# A nanobody against a bacterial PqqD family protein

The target was a bacterial protein of the PqqD family.

Target sequence: MYNFSDNIRIRTCDELSFLVNISNNTFFVLKTKTLKFLELKLNEGLTTNNLNIFDSNFISFIKELEKQNILEVNANEI

Starting nanobody (VHH): EVQLVESGGGLVQPGGSLRLSCVGSGRIDRYLYTGWYRQAPGQEPEFLARISRGGSTDYADSVKGRFTISRDLAKSTVYLQMDYLKPEDTAVYYCNAILSSFGLEAWGQGTQVTVSS

The site on the target combined a strand running through F27, F28, V29 and L30 with a helical surface that included T34, F37, N57, F58, F61 and L65. Beside this largely hydrophobic region lay the polar residues E64, K67 and Q68. The starting nanobody engaged the site mainly through CDR3 and the framework residue W107, with further contacts from its N terminus. Numbering is sequential along each chain and follows no antibody scheme.

Every judgment of binding here comes from a prediction, and the structures too were computed rather than measured. Each mutant was made from the best design so far, the incumbent, and compared with it.

## 1. E105Q

This CDR3 substitution replaced a glutamate whose backbone was hydrogen-bonded to that of target V29. For predicted binding to the target, E105Q was beneficial, and the mutant became the incumbent. Glutamine kept the backbone bond and also packed against V29. A neutral amide was probably easier to accommodate than a carboxylate beside this hydrophobic strand.

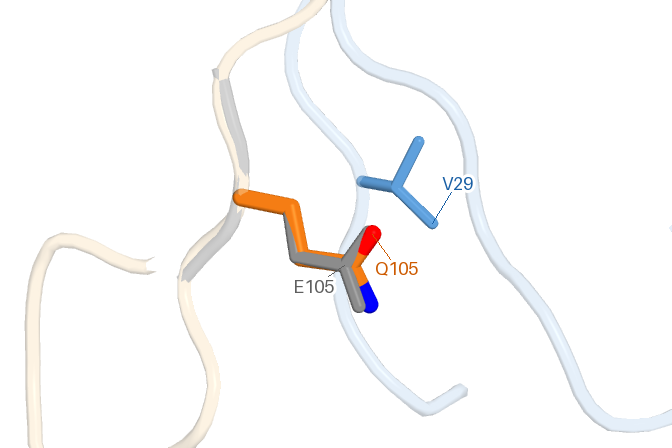
E105Q beside target V29, with the old side chain in gray, the new one in orange and the target in blue. In every panel, a dashed line is a polar contact in that particular model; some don't hold up in repeat predictions, and the text doesn't count them.

## 2. F102I

Isoleucine replaced a CDR3 phenylalanine that, in the incumbent, rested against target T34, N57, F58 and F61. F102I was likely a setback and was not kept. Isoleucine reached only N57 and F61, and binder L104 lost contact with target I70. The shorter, branched side chain apparently could not cover the surface that the ring had.

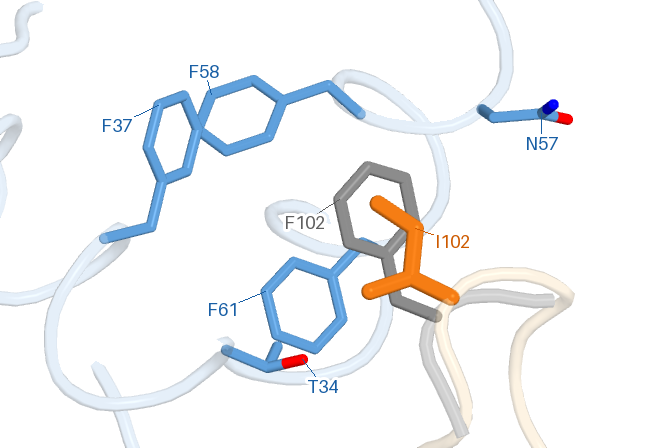
F102I with target T34, F37, N57, F58 and F61.

## 3. L99R

CDR3 residue L99, which lay against target E64 and Q68, was changed to arginine. In modelled binding, the L99R mutant was impaired. Arginine formed a salt bridge with E64, but it also brought a positive charge near target K67, and neither it nor binder V2 packed against Q68 any longer. Repulsion and lost packing may have outweighed the new ion pair.

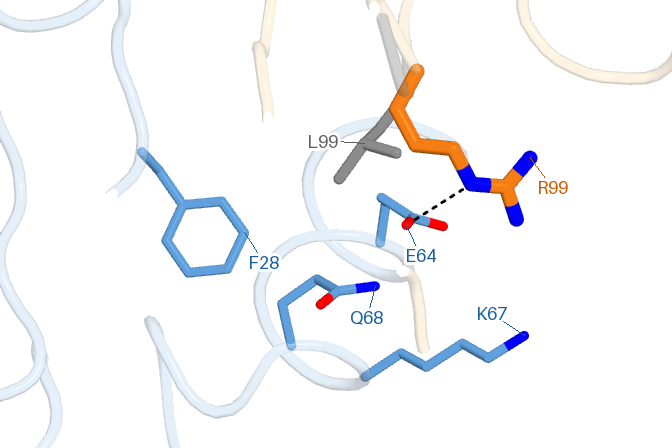
L99R with target F28, E64, K67 and Q68.

## 4. F102Y

This substitution added a hydroxyl to the CDR3 ring that touched target T34, N57, F58 and F61. F102Y was predicted to benefit binding, and it joined E105Q in the incumbent. Tyrosine held those contacts and extended to target F37, while binder V2 gained contact with target F28. The slightly longer aromatic side chain probably filled this part of the helical surface more completely.

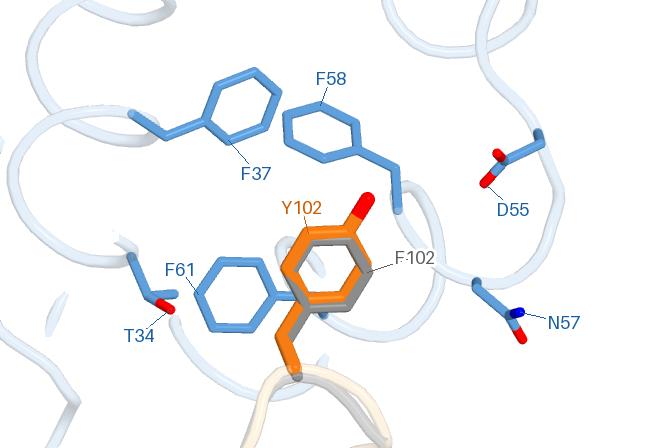
F102Y with target T34, F37, D55, N57, F58 and F61.

## 5. L99K

Lysine replaced binder L99, which by now touched target F28 as well as E64 and Q68. L99K was likely a major setback. The mutant could not be placed reliably on the target, so there were no new contacts to interpret. Together with L99R, the result suggested that a long, positive side chain was a poor substitute for leucine so near target K67.

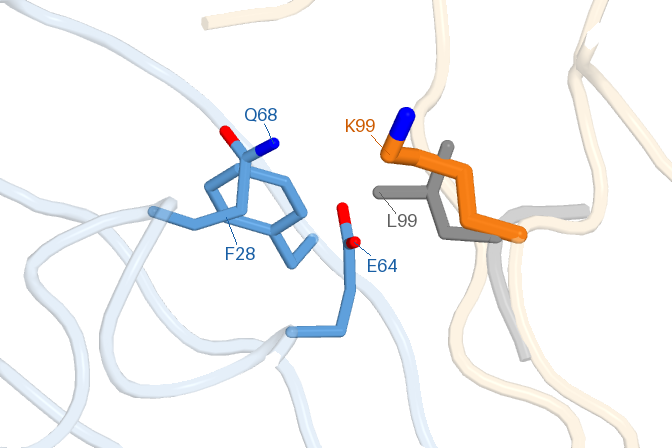
L99K with target F28, E64 and Q68.

## 6. Y102H

Binder Y102, seated against target T34, F37, N57, F58 and F61, was changed to histidine. In predicted binding, the Y102H mutant was severely impaired. Histidine retained N57, F58 and F61 but lost T34 and F37, and binder V2 came away from target F28. Its smaller, more polar ring seemed unable to span the patch.

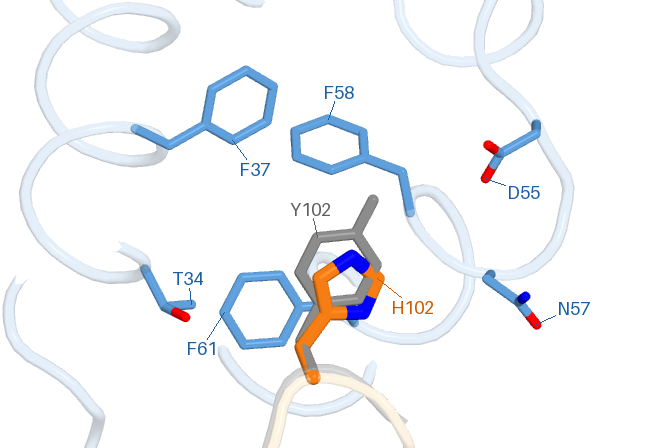
Y102H with target T34, F37, D55, N57, F58 and F61.

## 7. G103S

Serine replaced a CDR3 glycine that only grazed target V29 and L30. For computed binding, G103S was harmful. Serine made the same marginal contacts, which left the loss unexplained. Glycine permits backbone angles that other residues disfavor, and the loop may have needed that freedom between binder Y102 and L104.

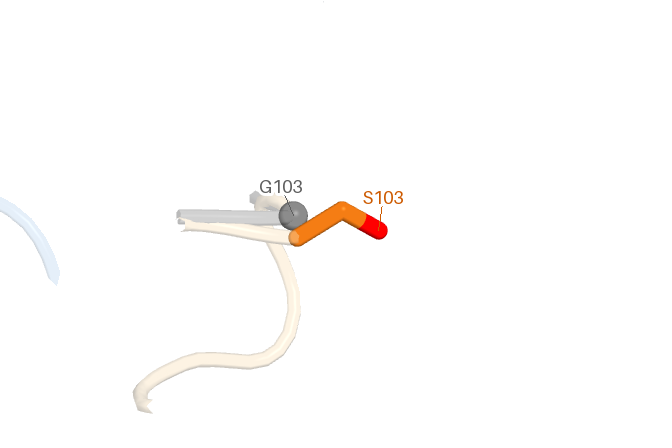
G103S, with no target residue near enough to be drawn.

## 8. Y102V

Valine took the place of the CDR3 tyrosine that spanned target T34, F37, N57, F58 and F61. Y102V was likely a large step backward. No dependable model of the complex emerged. As with isoleucine earlier, a short, branched side chain presumably offered hydrophobicity without the reach or flat face of a ring.

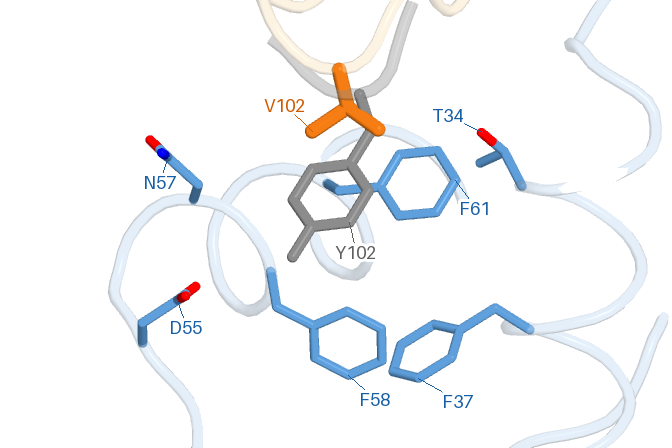
Y102V with target T34, F37, D55, N57, F58 and F61.

## 9. Y102N

The same tyrosine, in contact with target T34, N57 and the neighboring phenylalanines, was changed to asparagine. Binding-wise, the Y102N mutant was predicted to be greatly impaired. Asparagine packed only against target F61. A small polar amide was probably a poor match for this broad aromatic surface in both size and chemistry.

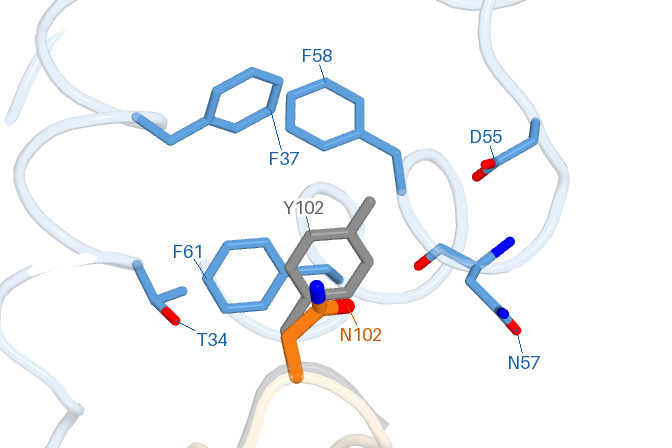
Y102N with target T34, F37, D55, N57, F58 and F61.

## 10. S100D

Aspartate replaced CDR3 residue S100, which made only glancing contact with target F61. S100D was predicted to harm binding. Aspartate packed more fully against F61, but the closer approach did not pay. Placing a carboxylate against a hydrophobic ring may have cost it hydration without supplying a charged partner.

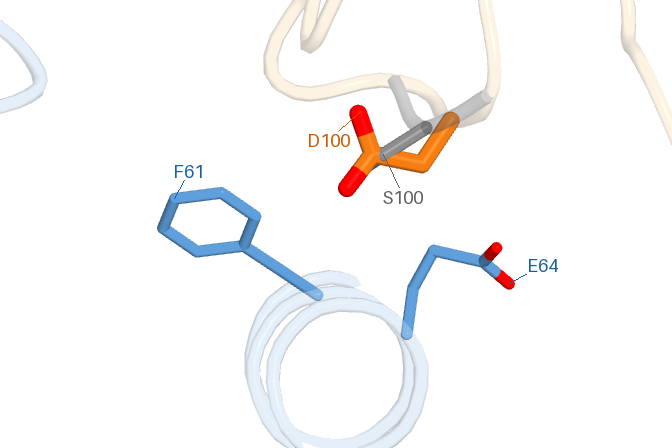
S100D with target F61 and E64.

## 11. S101G

This substitution removed the side chain of a CDR3 serine that brushed target N57. S101G was likely a setback. Glycine had no persistent contact with the target, and binder E1 stopped packing against target Q68. These small changes explained little, though added flexibility next to binder Y102 could have made the loop harder to order.

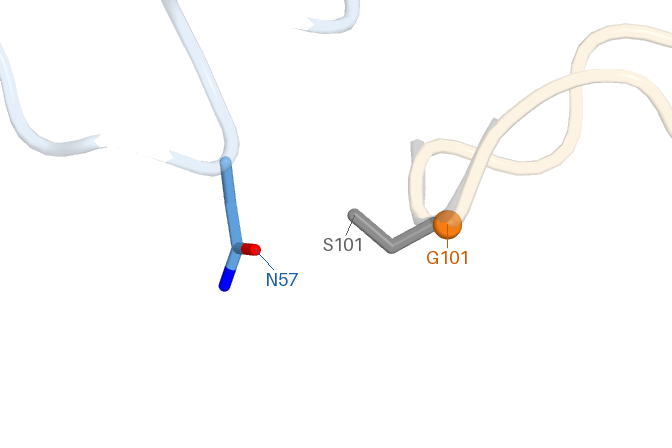
S101G with target N57.

## 12. R30E

In CDR1, R30 sat near the similarly charged target K67, and glutamate reversed its charge. In modelled binding, the R30E mutant was essentially unchanged, so the incumbent stayed. E30 did form a salt bridge with K67. Ion pairs at the rim of an interface are often screened by water, which may be why turning repulsion into attraction mattered so little.

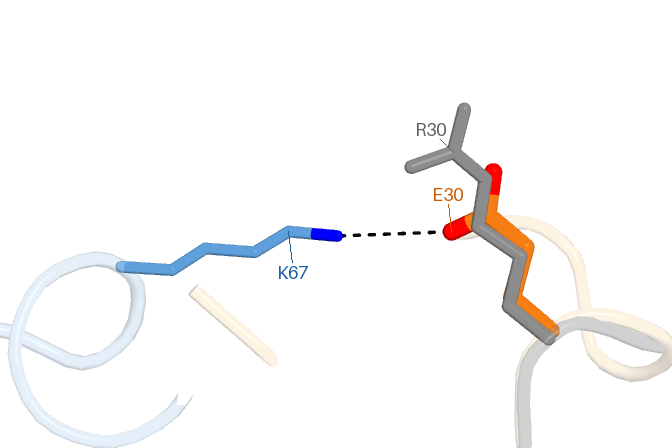
R30E with target K67.

## 13. L104Y

Tyrosine replaced the CDR3 leucine nestled among target F28, L30, L65 and I70. For predicted binding, L104Y was very harmful. The mutant had no trustworthy bound arrangement. Leucine had occupied a hydrophobic recess between strand and helix, which probably could not accept a larger, rigid ring with a polar tip.

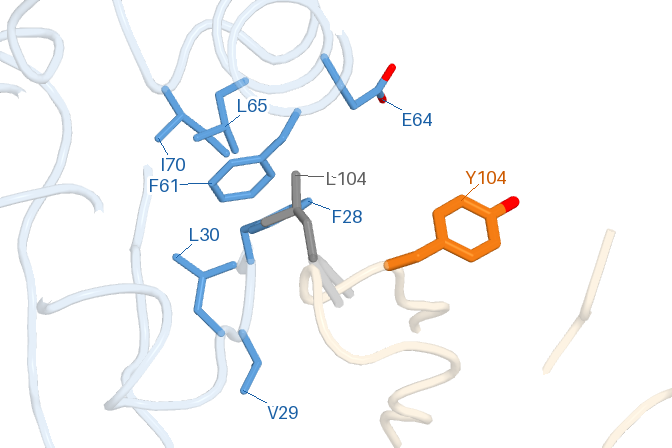
L104Y with target F28, V29, L30, F61, E64, L65 and I70.

## 14. Y102D

Aspartate was substituted for binder Y102, which still covered target T34, F37, N57, F58 and F61. Y102D was likely a severe setback. The prediction did not settle on a credible complex. Losing the ring and bringing a charge to a cluster of phenylalanines were both plausible causes.

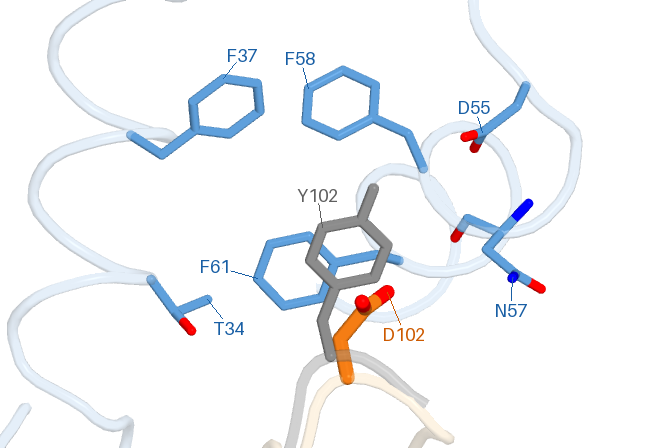
Y102D with target T34, F37, D55, N57, F58 and F61.

## 15. A106R

At the end of CDR3, A106 rested against target F28 and was changed to arginine. In computed binding, the A106R mutant was impaired. Arginine kept F28 and reached target T26, but packing was lost between binder E1 and target Q68, binder V2 and target F28, and binder Q105 and target V29. The bulky side chain may have shifted how the nanobody sat along the strand.

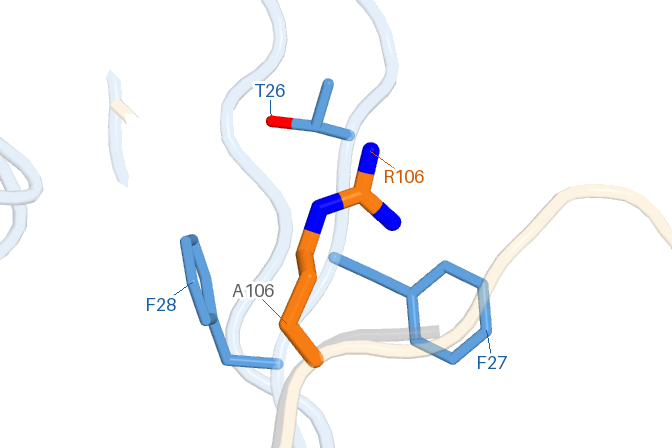
A106R with target T26, F27 and F28.

## 16. I98E

Glutamate replaced I98, a CDR3 residue with no sustained target contact. I98E was predicted to be beneficial for binding, and it was carried forward with E105Q and F102Y. Glutamate did not engage the target either. Binder V2 and L99 lost their packing against target F28, as did binder Q105 against target V29, so the contacts did not account for the gain. An effect on loop shape or overall charge was possible.

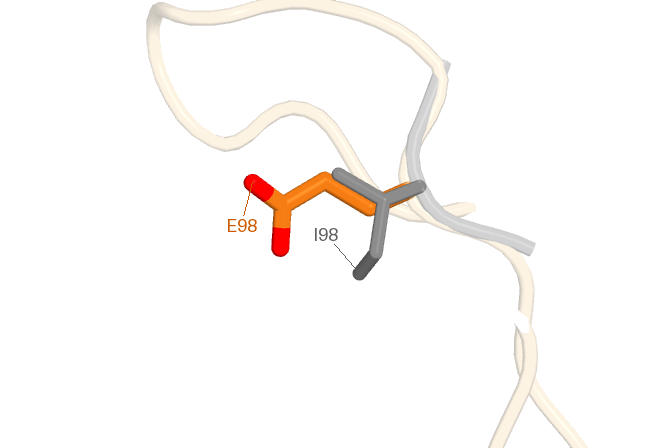
I98E, with no target residue near enough to be drawn.

## 17. L32F

CDR1 residue L32, which did not consistently touch the target, was changed to phenylalanine. L32F was likely a wash and was not retained. The ring found no lasting contact either, which suggested that the extra bulk was accommodated outside the interface.

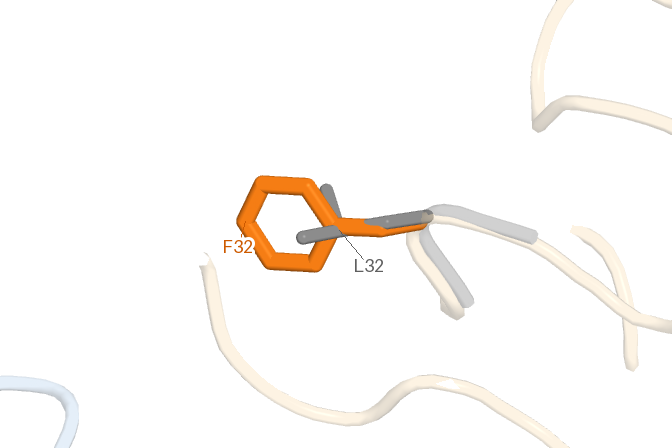
L32F, with no target residue near enough to be drawn.

## 18. S100F

Phenylalanine replaced the CDR3 serine that lightly touched target F61. Binding-wise, the S100F mutant was predicted to be badly impaired. The ring packed against target S60 and F61, so the contacts alone gave no reason for the loss. Aspartate had also added contact here and fared worse, suggesting that the loop needed a small residue at this position to seat properly.

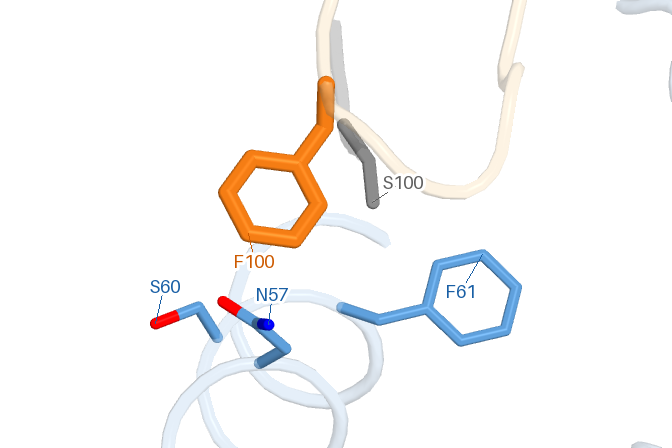
S100F with target N57, S60 and F61.

## 19. Y102H

Histidine was tried again at binder position 102, now alongside I98E, with the tyrosine still touching target T34, F37, N57, F58 and F61. For predicted binding, Y102H was harmful, though by a smaller margin than before. Histidine again lost T34 and F37. The repeat supported the inference that this position needed a larger, less polar ring.

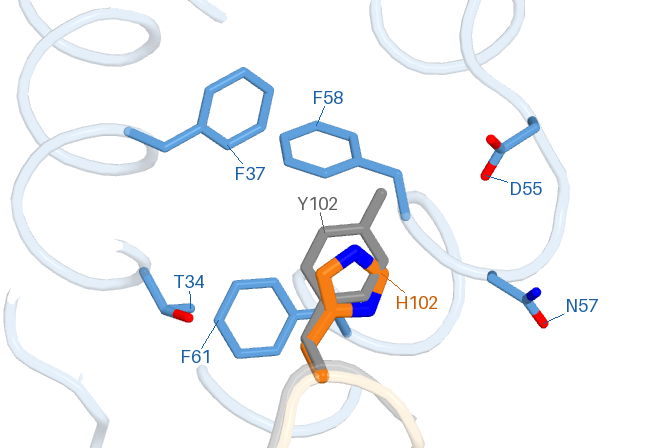
Y102H with target T34, F37, D55, N57, F58 and F61.

## The final design

The best design carried I98E, F102Y and E105Q. Its predicted binding was far better than that of the starting nanobody, and its interface was modelled with moderate confidence.

Final sequence: EVQLVESGGGLVQPGGSLRLSCVGSGRIDRYLYTGWYRQAPGQEPEFLARISRGGSTDYADSVKGRFTISRDLAKSTVYLQMDYLKPEDTAVYYCNAELSSYGLQAWGQGTQVTVSS

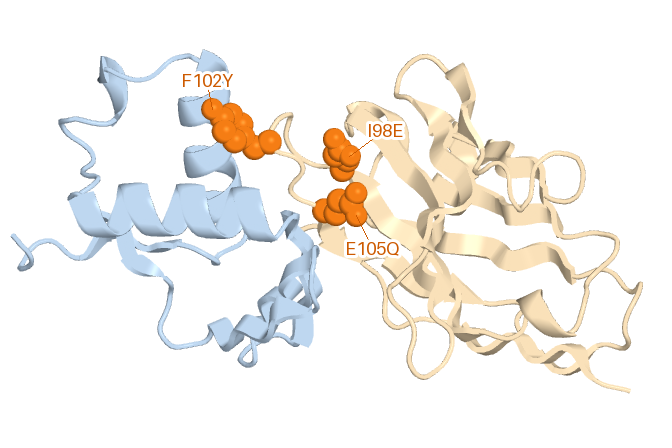
The final complex, with the target in pale blue, the binder in pale orange and the side chains that differ from the start as orange spheres.

## What this target wants from a binder

The predictions favored a binder that paired with the target's strand while covering the adjacent hydrophobic surface. Binder Q105 and W107 made backbone hydrogen bonds with target V29 and F27, respectively, and binder A106 lay against target F28. Around this core, binder E1, V2 and Q109 hydrogen-bonded to target N69, Q68 and N25, and binder P45 touched target L16. None of the framework positions was varied.

Among the binder's side chains, the predictions favored a large aromatic at 102, with tyrosine ahead of phenylalanine, to meet target F37, F58 and F61. They preferred leucine to tyrosine at 104, leucine to a positive residue at 99, and glutamine to glutamate at 105. Glutamate at 98 helped for reasons the contacts did not reveal. Serine at 100 and 101, glycine at 103 and alanine at 106 each fared better than the replacements tried.

The substitutions to avoid, on these predictions, were smaller side chains at 102, positive charge at 99, added bulk at 100, 103, 104 or 106, and glycine at 101. New salt bridges to target E64 or K67 brought no predicted gain, and the fit of CDR3 against the hydrophobic surface appeared to matter more.